Q: The target is a thioesterase domain-containing protein from Mycenaceae.

Target sequence: MISRATAAMDAFHRSLPDAPFHDFKQIQGNLPAEEKRLNANILGFFLTGRGGPSKVTEPFGFAIGEKLKIVEMNVWERAGGGDVDSQLVVEVEITADMCNVFGAMNGACYAYLLDSLTISSMVMLGRIKGFDGTGLSQSMNIYWHHAALLGETIRVTTRSVFAGNRERLASCEIREKASGRLVSTGTHSFLHAGRATKL

Starting minibinder: RDELLKEFDKALDRFGFSDLGMGAFAVKNILEQGKISEAKARDMLEKLEAAYDSGDEDDMDAVMRELSKIMDEIR

Predicted starting complex, target first:
């Protein structure tokens, strides 16, 4: 028997429409096929508002969110067999709307990708472990190592790191796909806010 | 059918982003997808509203168990 909060969350996730922007049949990794589909739909909702209770028609970053390609979804046991971690891998081609005037990906675009995709990996973990993986950002740390340029494809890998009662920590690594060159590393600390019963 | 969807929208405004809100949204979505009848969707909406009005945890647990059953049936 699942808890009332878990039941509501699961029903919401299962009610979301299939995300046409993510070909979940081609998603690699060891997550069960149904979980791949559900998590793709959840990410689709957070990036575009489609099929969910969105107050905006096109949220911040909508055009970028529509073109993300989910490549891989994993869950595995930590060494020692006591717990599990999640991983999400996403690709995106850098287009002009993601760039500064010099044709390099804008620093703010890194934050957009880190924010949305690290929370997505925590939501994946939360479905497996029975908790709400969403939260409100507390801090982000981003290190830039090399520029990512117009026309390049980047590969964004995010992982759960820690999930306490309220505290969530996830990591992010961005590489240029063709070369493997390290573009950026970062972390996202966020807090589960809880859900109101009324008001 | 359009009238019922408007009733769901009013309930969602009252419930906010809560367990009841997520439940109502799930029912609205599967009604729009044609996966349940209008009669069943109305029955669920009434139960969700009653649980909201009472604030009784037993009422909330009961409606959530019924919702889970519906989601399992329409897989």
């Amino acid at each position: 028997m699942i808890s009332r909060a878990t039941a509501a969350m699961d029903a919401f996730h299962r009610s979301l429409p299939d995300a046409p922007f993510h070909d979940f049949k081609q998603i690699q990794g060891n997550l069960p096929a149904e979980e791949k589909r559900l998590n793709a739909n959840i990410l689709g909702f957070f990036l575009t508002g489609r099929g969910g209770p969105s107050k905006v028609t096109e949220p911040f970053g909508f055009a970028i969110g529509e073109k993300l390609k989910i490549v891989e979804m994993n869950v595995w046991e930590r060494a020692g067999g006591g717990d599990v971690d999640s991983q999400l891998v996403v690709e995106v081609e850098i287009t002009a709307d993601m760039c500064n005037v010099f044709g390099a990906m804008n620093g703010a675009c890194y934050a957009y990708l880190l924010d949305s995709l690290t929370i997505s990996s925590m939501v994946m973990l939360g479905r497996i472990k029975g908790f709400d993986g969403t939260g409100l950002s507390q801090s982000m740390n981003i290190y830039w190592h090399h520029a990512a340029l117009l026309g390049e494809t980047i590969r964004v890998t995010t992982r759960s790191v820690f999930a306490g009662n309220r505290e969530r920590l996830a990591s992010c690594e961005i590489r240029e796909k063709a070369s493997g060159r390290l573009v950026s590393t970062g972390t996202h600390s966020f807090l589960h806010a809880g859900r109101a019963t009324k008001l | 059918r359009d009238e019922l969807l408007k009733e769901f929208d009013k309930a969602l405004d009252r419930f906010g982003f809560s367990d009841l809100g997520m439940g109502a949204f799930a029912v609205k979505n599967i009604l729009e997808q044609g996966k349940i009848s209008e009669a069943k969707a109305r029955d669920m909406l009434e139960k969700l509203e009653a649980a909201y009005d009472s604030g009784d945890e037993d009422d909330m647990d009961a409606v959530m168990r019924e919702l889970s059953k519906i989601m399992d049936e329409i897989r």

A: Every structure and effect on binding here is a computed prediction, not a measurement.

Q: What do the binder swaps F25L and L67F do?

A: F25, on helix 2, lies against target F12, G51, G52 and P53, and L67, on helix 4, meets target A11. The modelled interaction gets weaker. L25 misses both glycines and F67 finds no lasting partner, so lost packing at either site could be responsible. The starting design remains the parent.

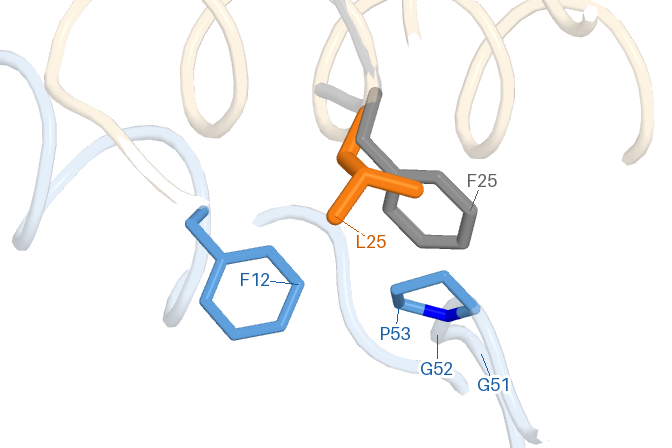
F25L beside target F12, G51, G52 and P53, with the old side chain gray, the new one orange and target residues blue. Throughout, dashed lines are the polar contacts of just the one model drawn; the text goes by what most predictions agree on, which may be fewer bonds.

Q: What about F25M with A26S?

A: F25 covers that same patch, and its neighbour A26 touches target A11. This pair strengthens the modelled interaction and becomes the parent. Flexible M25 keeps all the ring's partners, while S26 adds hydrogen bonds to the backbone of target A11 and F12, which may seat helix 2 more firmly. Binder D19 also gains a salt bridge to target R4.

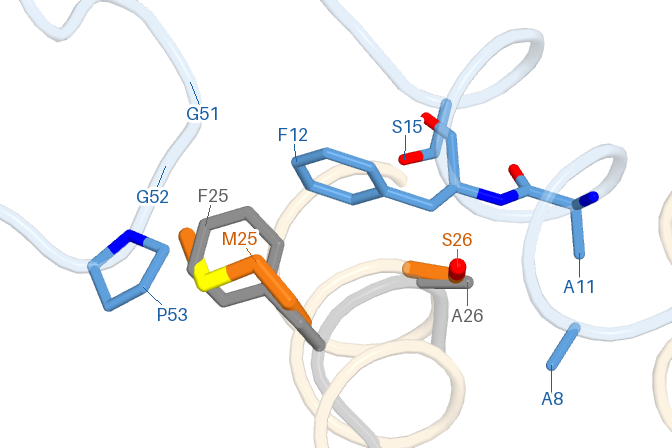
F25M and A26S among target A11, F12, G51, G52 and P53.

Q: How does a variant with D19T and M64S fare?

A: Besides bridging to R4, D19 on helix 2 rests against target A5 and A8. M64 on helix 4 contacts target R4 and A8. The modelled interaction becomes much weaker. Both replacements only graze the target, probably because threonine lacks the charge and serine the reach.

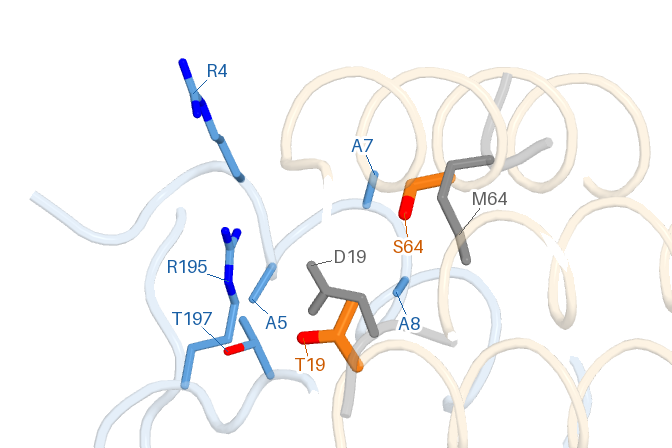
D19T and M64S near target R4, A5, A7 and A8.

Q: And D19L with E57K?

A: D19 and helix 4's E57 both form salt bridges with target R4. Replacing them weakens the modelled interaction sharply. L19 fits against target R4, A5, A8 and T197, and K57 still touches R4. Packing apparently cannot make up for removing two acids and placing a positive charge beside the arginine.

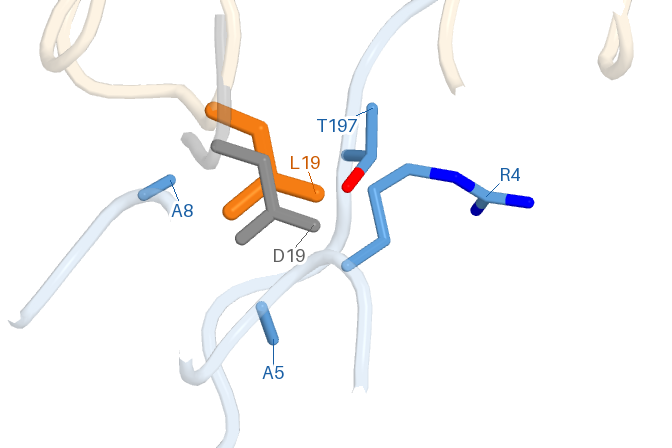
D19L with target R4, A5, A8 and T197.

Q: What happens with D13Q and N29H?

A: D13 on helix 1 only brushes target K55, while N29 on helix 2 hydrogen-bonds to target S15 and the G51 backbone. The modelled interaction is far weaker. The binder cannot be placed reliably, leaving no new contacts to interpret. Histidine may fit asparagine's bonding site poorly, but that is conjecture.

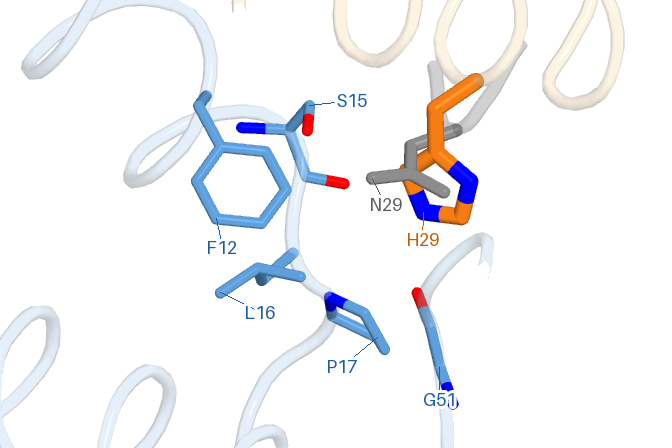
N29H near target F12, S15 and G51.

Q: Suppose D19A is paired with M25W?

A: D19 holds target R4, and M25 spans target F12, G51, G52 and P53. There is a large drop in the modelled interaction. A19 hardly reaches R4 or A8, and W25 loses the glycines. The missing charge, the bulky ring or both could explain it.

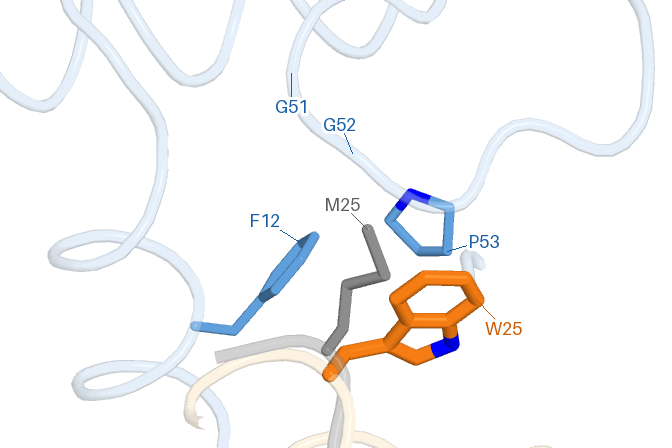
M25W beside target F12, G51, G52 and P53.

Q: What of E57N and M60W, both on helix 4?

A: E57 pairs with the charge of target R4, and M60 leans on the same residue. The modelled interaction weakens. N57 just skims target K198, W60 lies against target L199, and binder M64 also lets go of R4. A looser hold on that arginine is the likely cost.

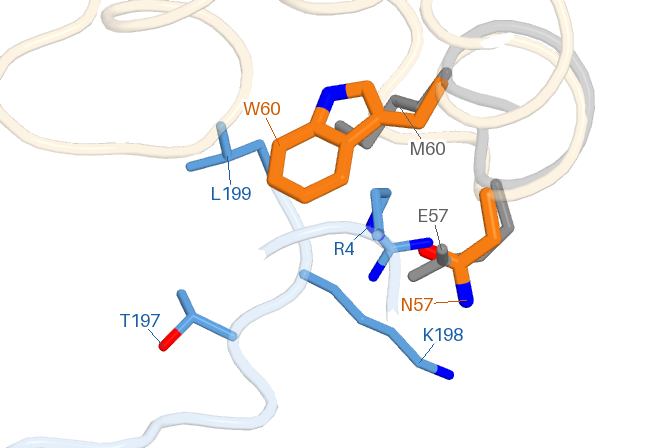
M60W and E57N with target R4, T197, K198 and L199.

Q: How about N29L with Q33S, on helix 2?

A: N29 hydrogen-bonds to target S15 and G51, and Q33 to the S15 backbone. The modelled interaction comes out much weaker. L29 touches target F12 and S15, S33 has no stable contact, and the binder shifts, breaking its D19 bridge to R4. Those hydrogen bonds probably help keep the helix in position.

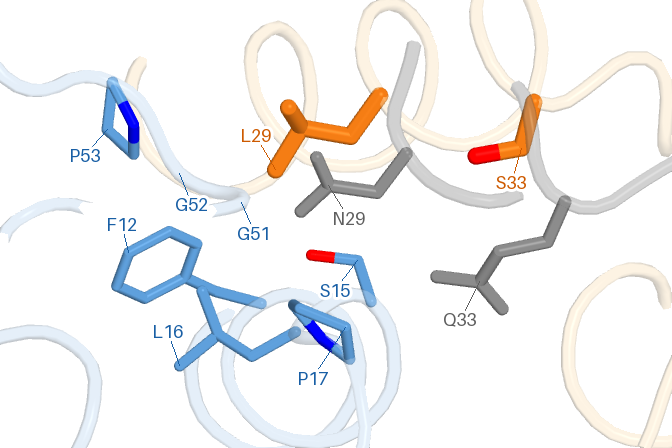
N29L and Q33S near target F12, S15 and G51.

Q: What do M22F and I30E do together?

A: Both sit on helix 2, M22 against target A8, M9 and F12, and I30 against target S15. They greatly weaken the modelled interaction. No dependable binding arrangement emerges, so contacts cannot say whether the rigid ring or the new charge is responsible.

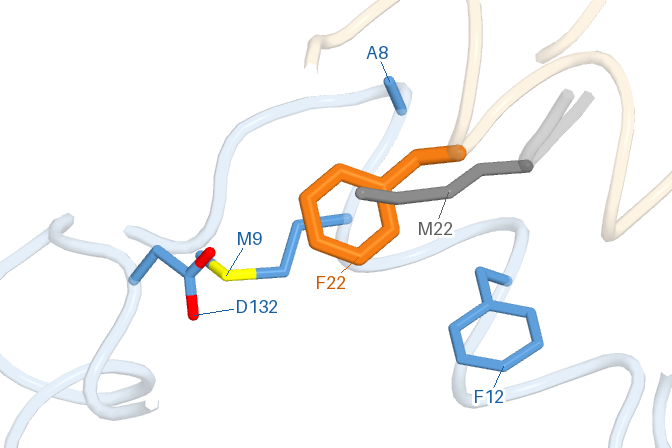
M22F with target A8, M9, F12 and D132.

Q: And M22E with M60K?

A: M22 occupies that nonpolar patch, and M60 flanks target R4. Here the modelled interaction is far weaker than the parent's. E22 keeps A8 and F12, bonds to the target's M9 backbone and bridges to its R195. However, K60 loses contact, and binder D19 loses R4. Burying an acid and bringing lysine near arginine may outweigh the new bonds.

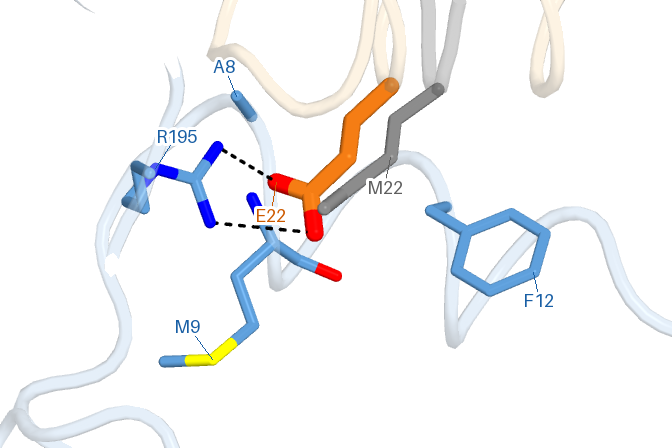
M22E among target A8, M9, F12 and R195.

Q: What comes of F17E and D61P?

A: F17, in the loop before helix 2, touches target P53, and D61 on helix 4 forms a salt bridge with target R4. The result is a weaker modelled interaction. E17 only grazes target R195 and A196, and neither P61 nor binder E57 bridges to R4. Proline may disturb the helix, though the loop swap could also contribute.

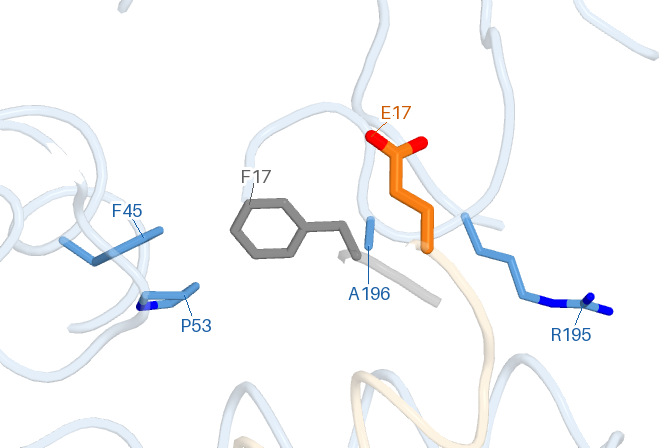
F17E near target P53, R195 and A196.

Q: How do D19N and S26T compare with the parent?

A: D19 contacts target R4, A5 and A8, while S26 bonds to the backbone of target A11 and F12. The modelled interaction loses strength. N19 retains only A8, and T26 touches A11 and S15 but keeps just the F12 bond. Binder M60 and M64 also leave R4. Asparagine is close to aspartate in shape, which suggests that charge matters here, although threonine's extra methyl may share the blame.

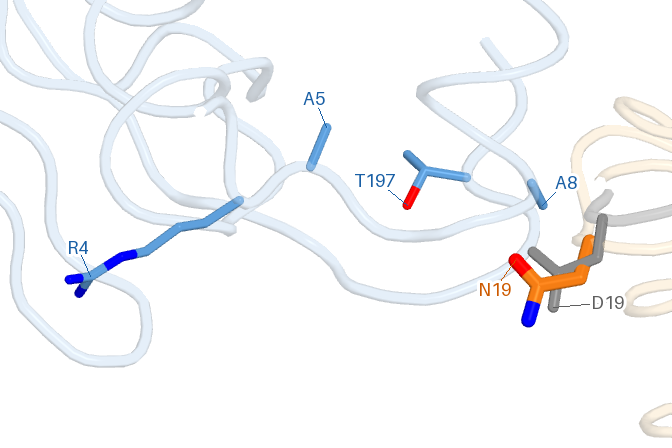
D19N with target R4, A5, A8 and T197.

Q: What about F17N with M64I?

A: F17 rests on target P53, and M64 on target R4 and A8. The modelled interaction gets stronger, making this variant the parent. I64 keeps both partners and adds target A7, whereas N17 merely brushes target A196 and binder S26 loses its bond to A11. Branched isoleucine plausibly fits the small alanines more snugly, but neither swap is seen alone.

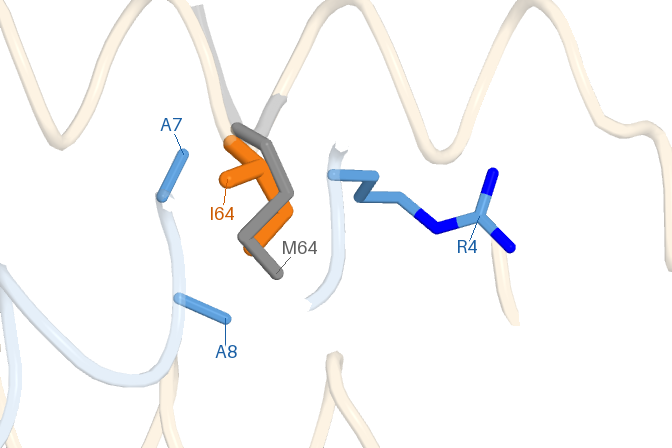
M64I beside target R4, A7 and A8.

Q: On that parent, what do M22F and S26A do?

A: M22 now touches target A8 and M9, and S26 meets target A11 and bonds to the F12 backbone. The modelled interaction stays about the same, so the parent is kept. F22 contacts target A8, F12 and R195, and A26 keeps A11 without the bond. The ring seems tolerated, casting suspicion on I30E in the earlier pairing, though the parents differ.

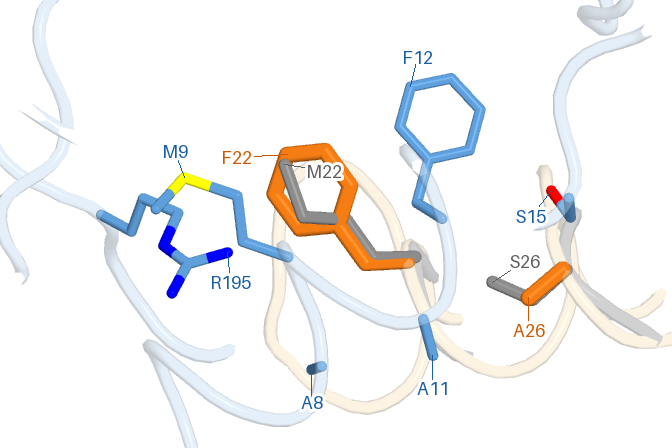
M22F and S26A among target A8, M9, A11, F12 and R195.

Q: And S18R with E57I?

A: Loop residue S18 has no consistent partner, while E57 holds target R4 through a salt bridge and a backbone hydrogen bond. These swaps make the modelled interaction weaker. R18 forms a salt bridge with target D132, but I57 only rests against R4. The new bridge apparently does not repay the lost bonds.

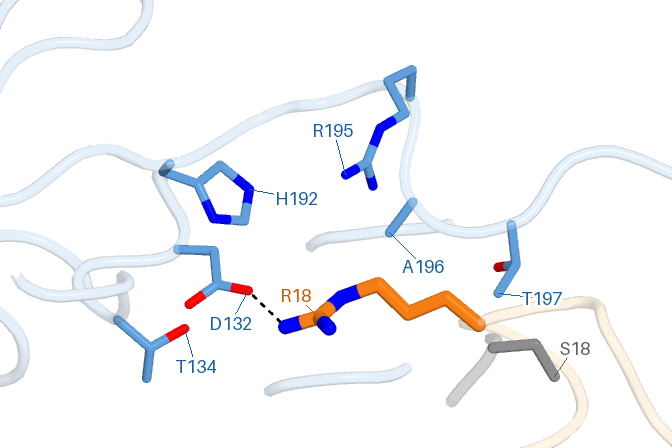
S18R near target D132, R195 and T197.

Q: What happens with N17D and S26A?

A: N17 skims target A196, and S26 contacts target A11 and F12. The modelled interaction is essentially unchanged, and the parent stays. D17 lies against target R195, while A26 again gives up the F12 bond. Either that bond is worth little in this parent or the accompanying swaps offset its loss.

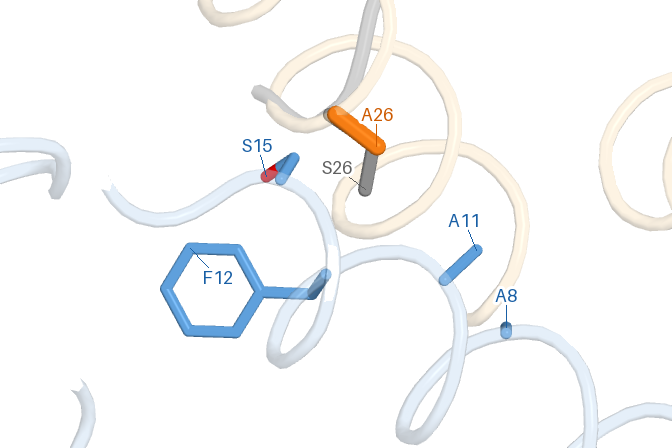
S26A with target A8, A11, F12 and S15.

Q: Which design is best overall?

A: The variant carrying F17N, F25M, A26S and M64I. Its modelled interaction is much stronger than the starting design's, and its interface is predicted with confidence.

Its sequence: RDELLKEFDKALDRFGNSDLGMGAMSVKNILEQGKISEAKARDMLEKLEAAYDSGDEDDMDAVIRELSKIMDEIR

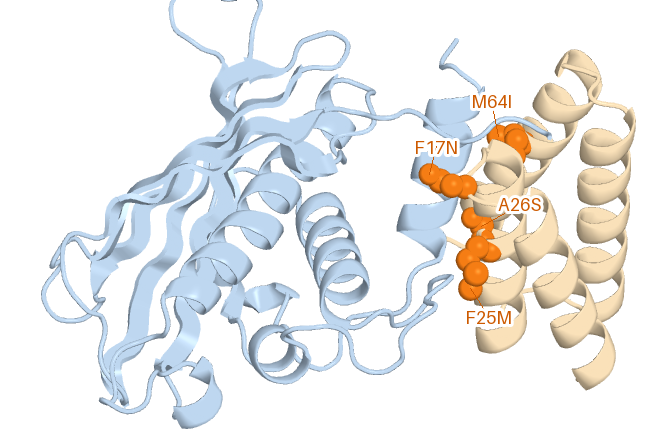
The whole final complex, with the target pale blue, the binder pale orange and side chains that differ from the start as orange spheres.

Q: What does this target want from a binder?

A: The predictions favor acids at binder positions 19, 57 and 61 around target R4, with M60 alongside. They favor nonpolar side chains along the target's alanine-rich helix: methionine or perhaps phenylalanine at 22, isoleucine at 64 and leucine at 67. Methionine at 25 suits target F12 and the nearby loop, with a small serine or alanine at 26. Binder N29 and Q33 supply hydrogen bonds around target S15 and G51, while position 17 seems not to need a ring.

Because the swaps come in pairs, each preference is an inference. With that caution, the predictions argue against removing the acids around R4, even for contacts elsewhere, and against leucine or tryptophan at 25, charges at 22, 30 or 60, proline at 61, and replacing N29.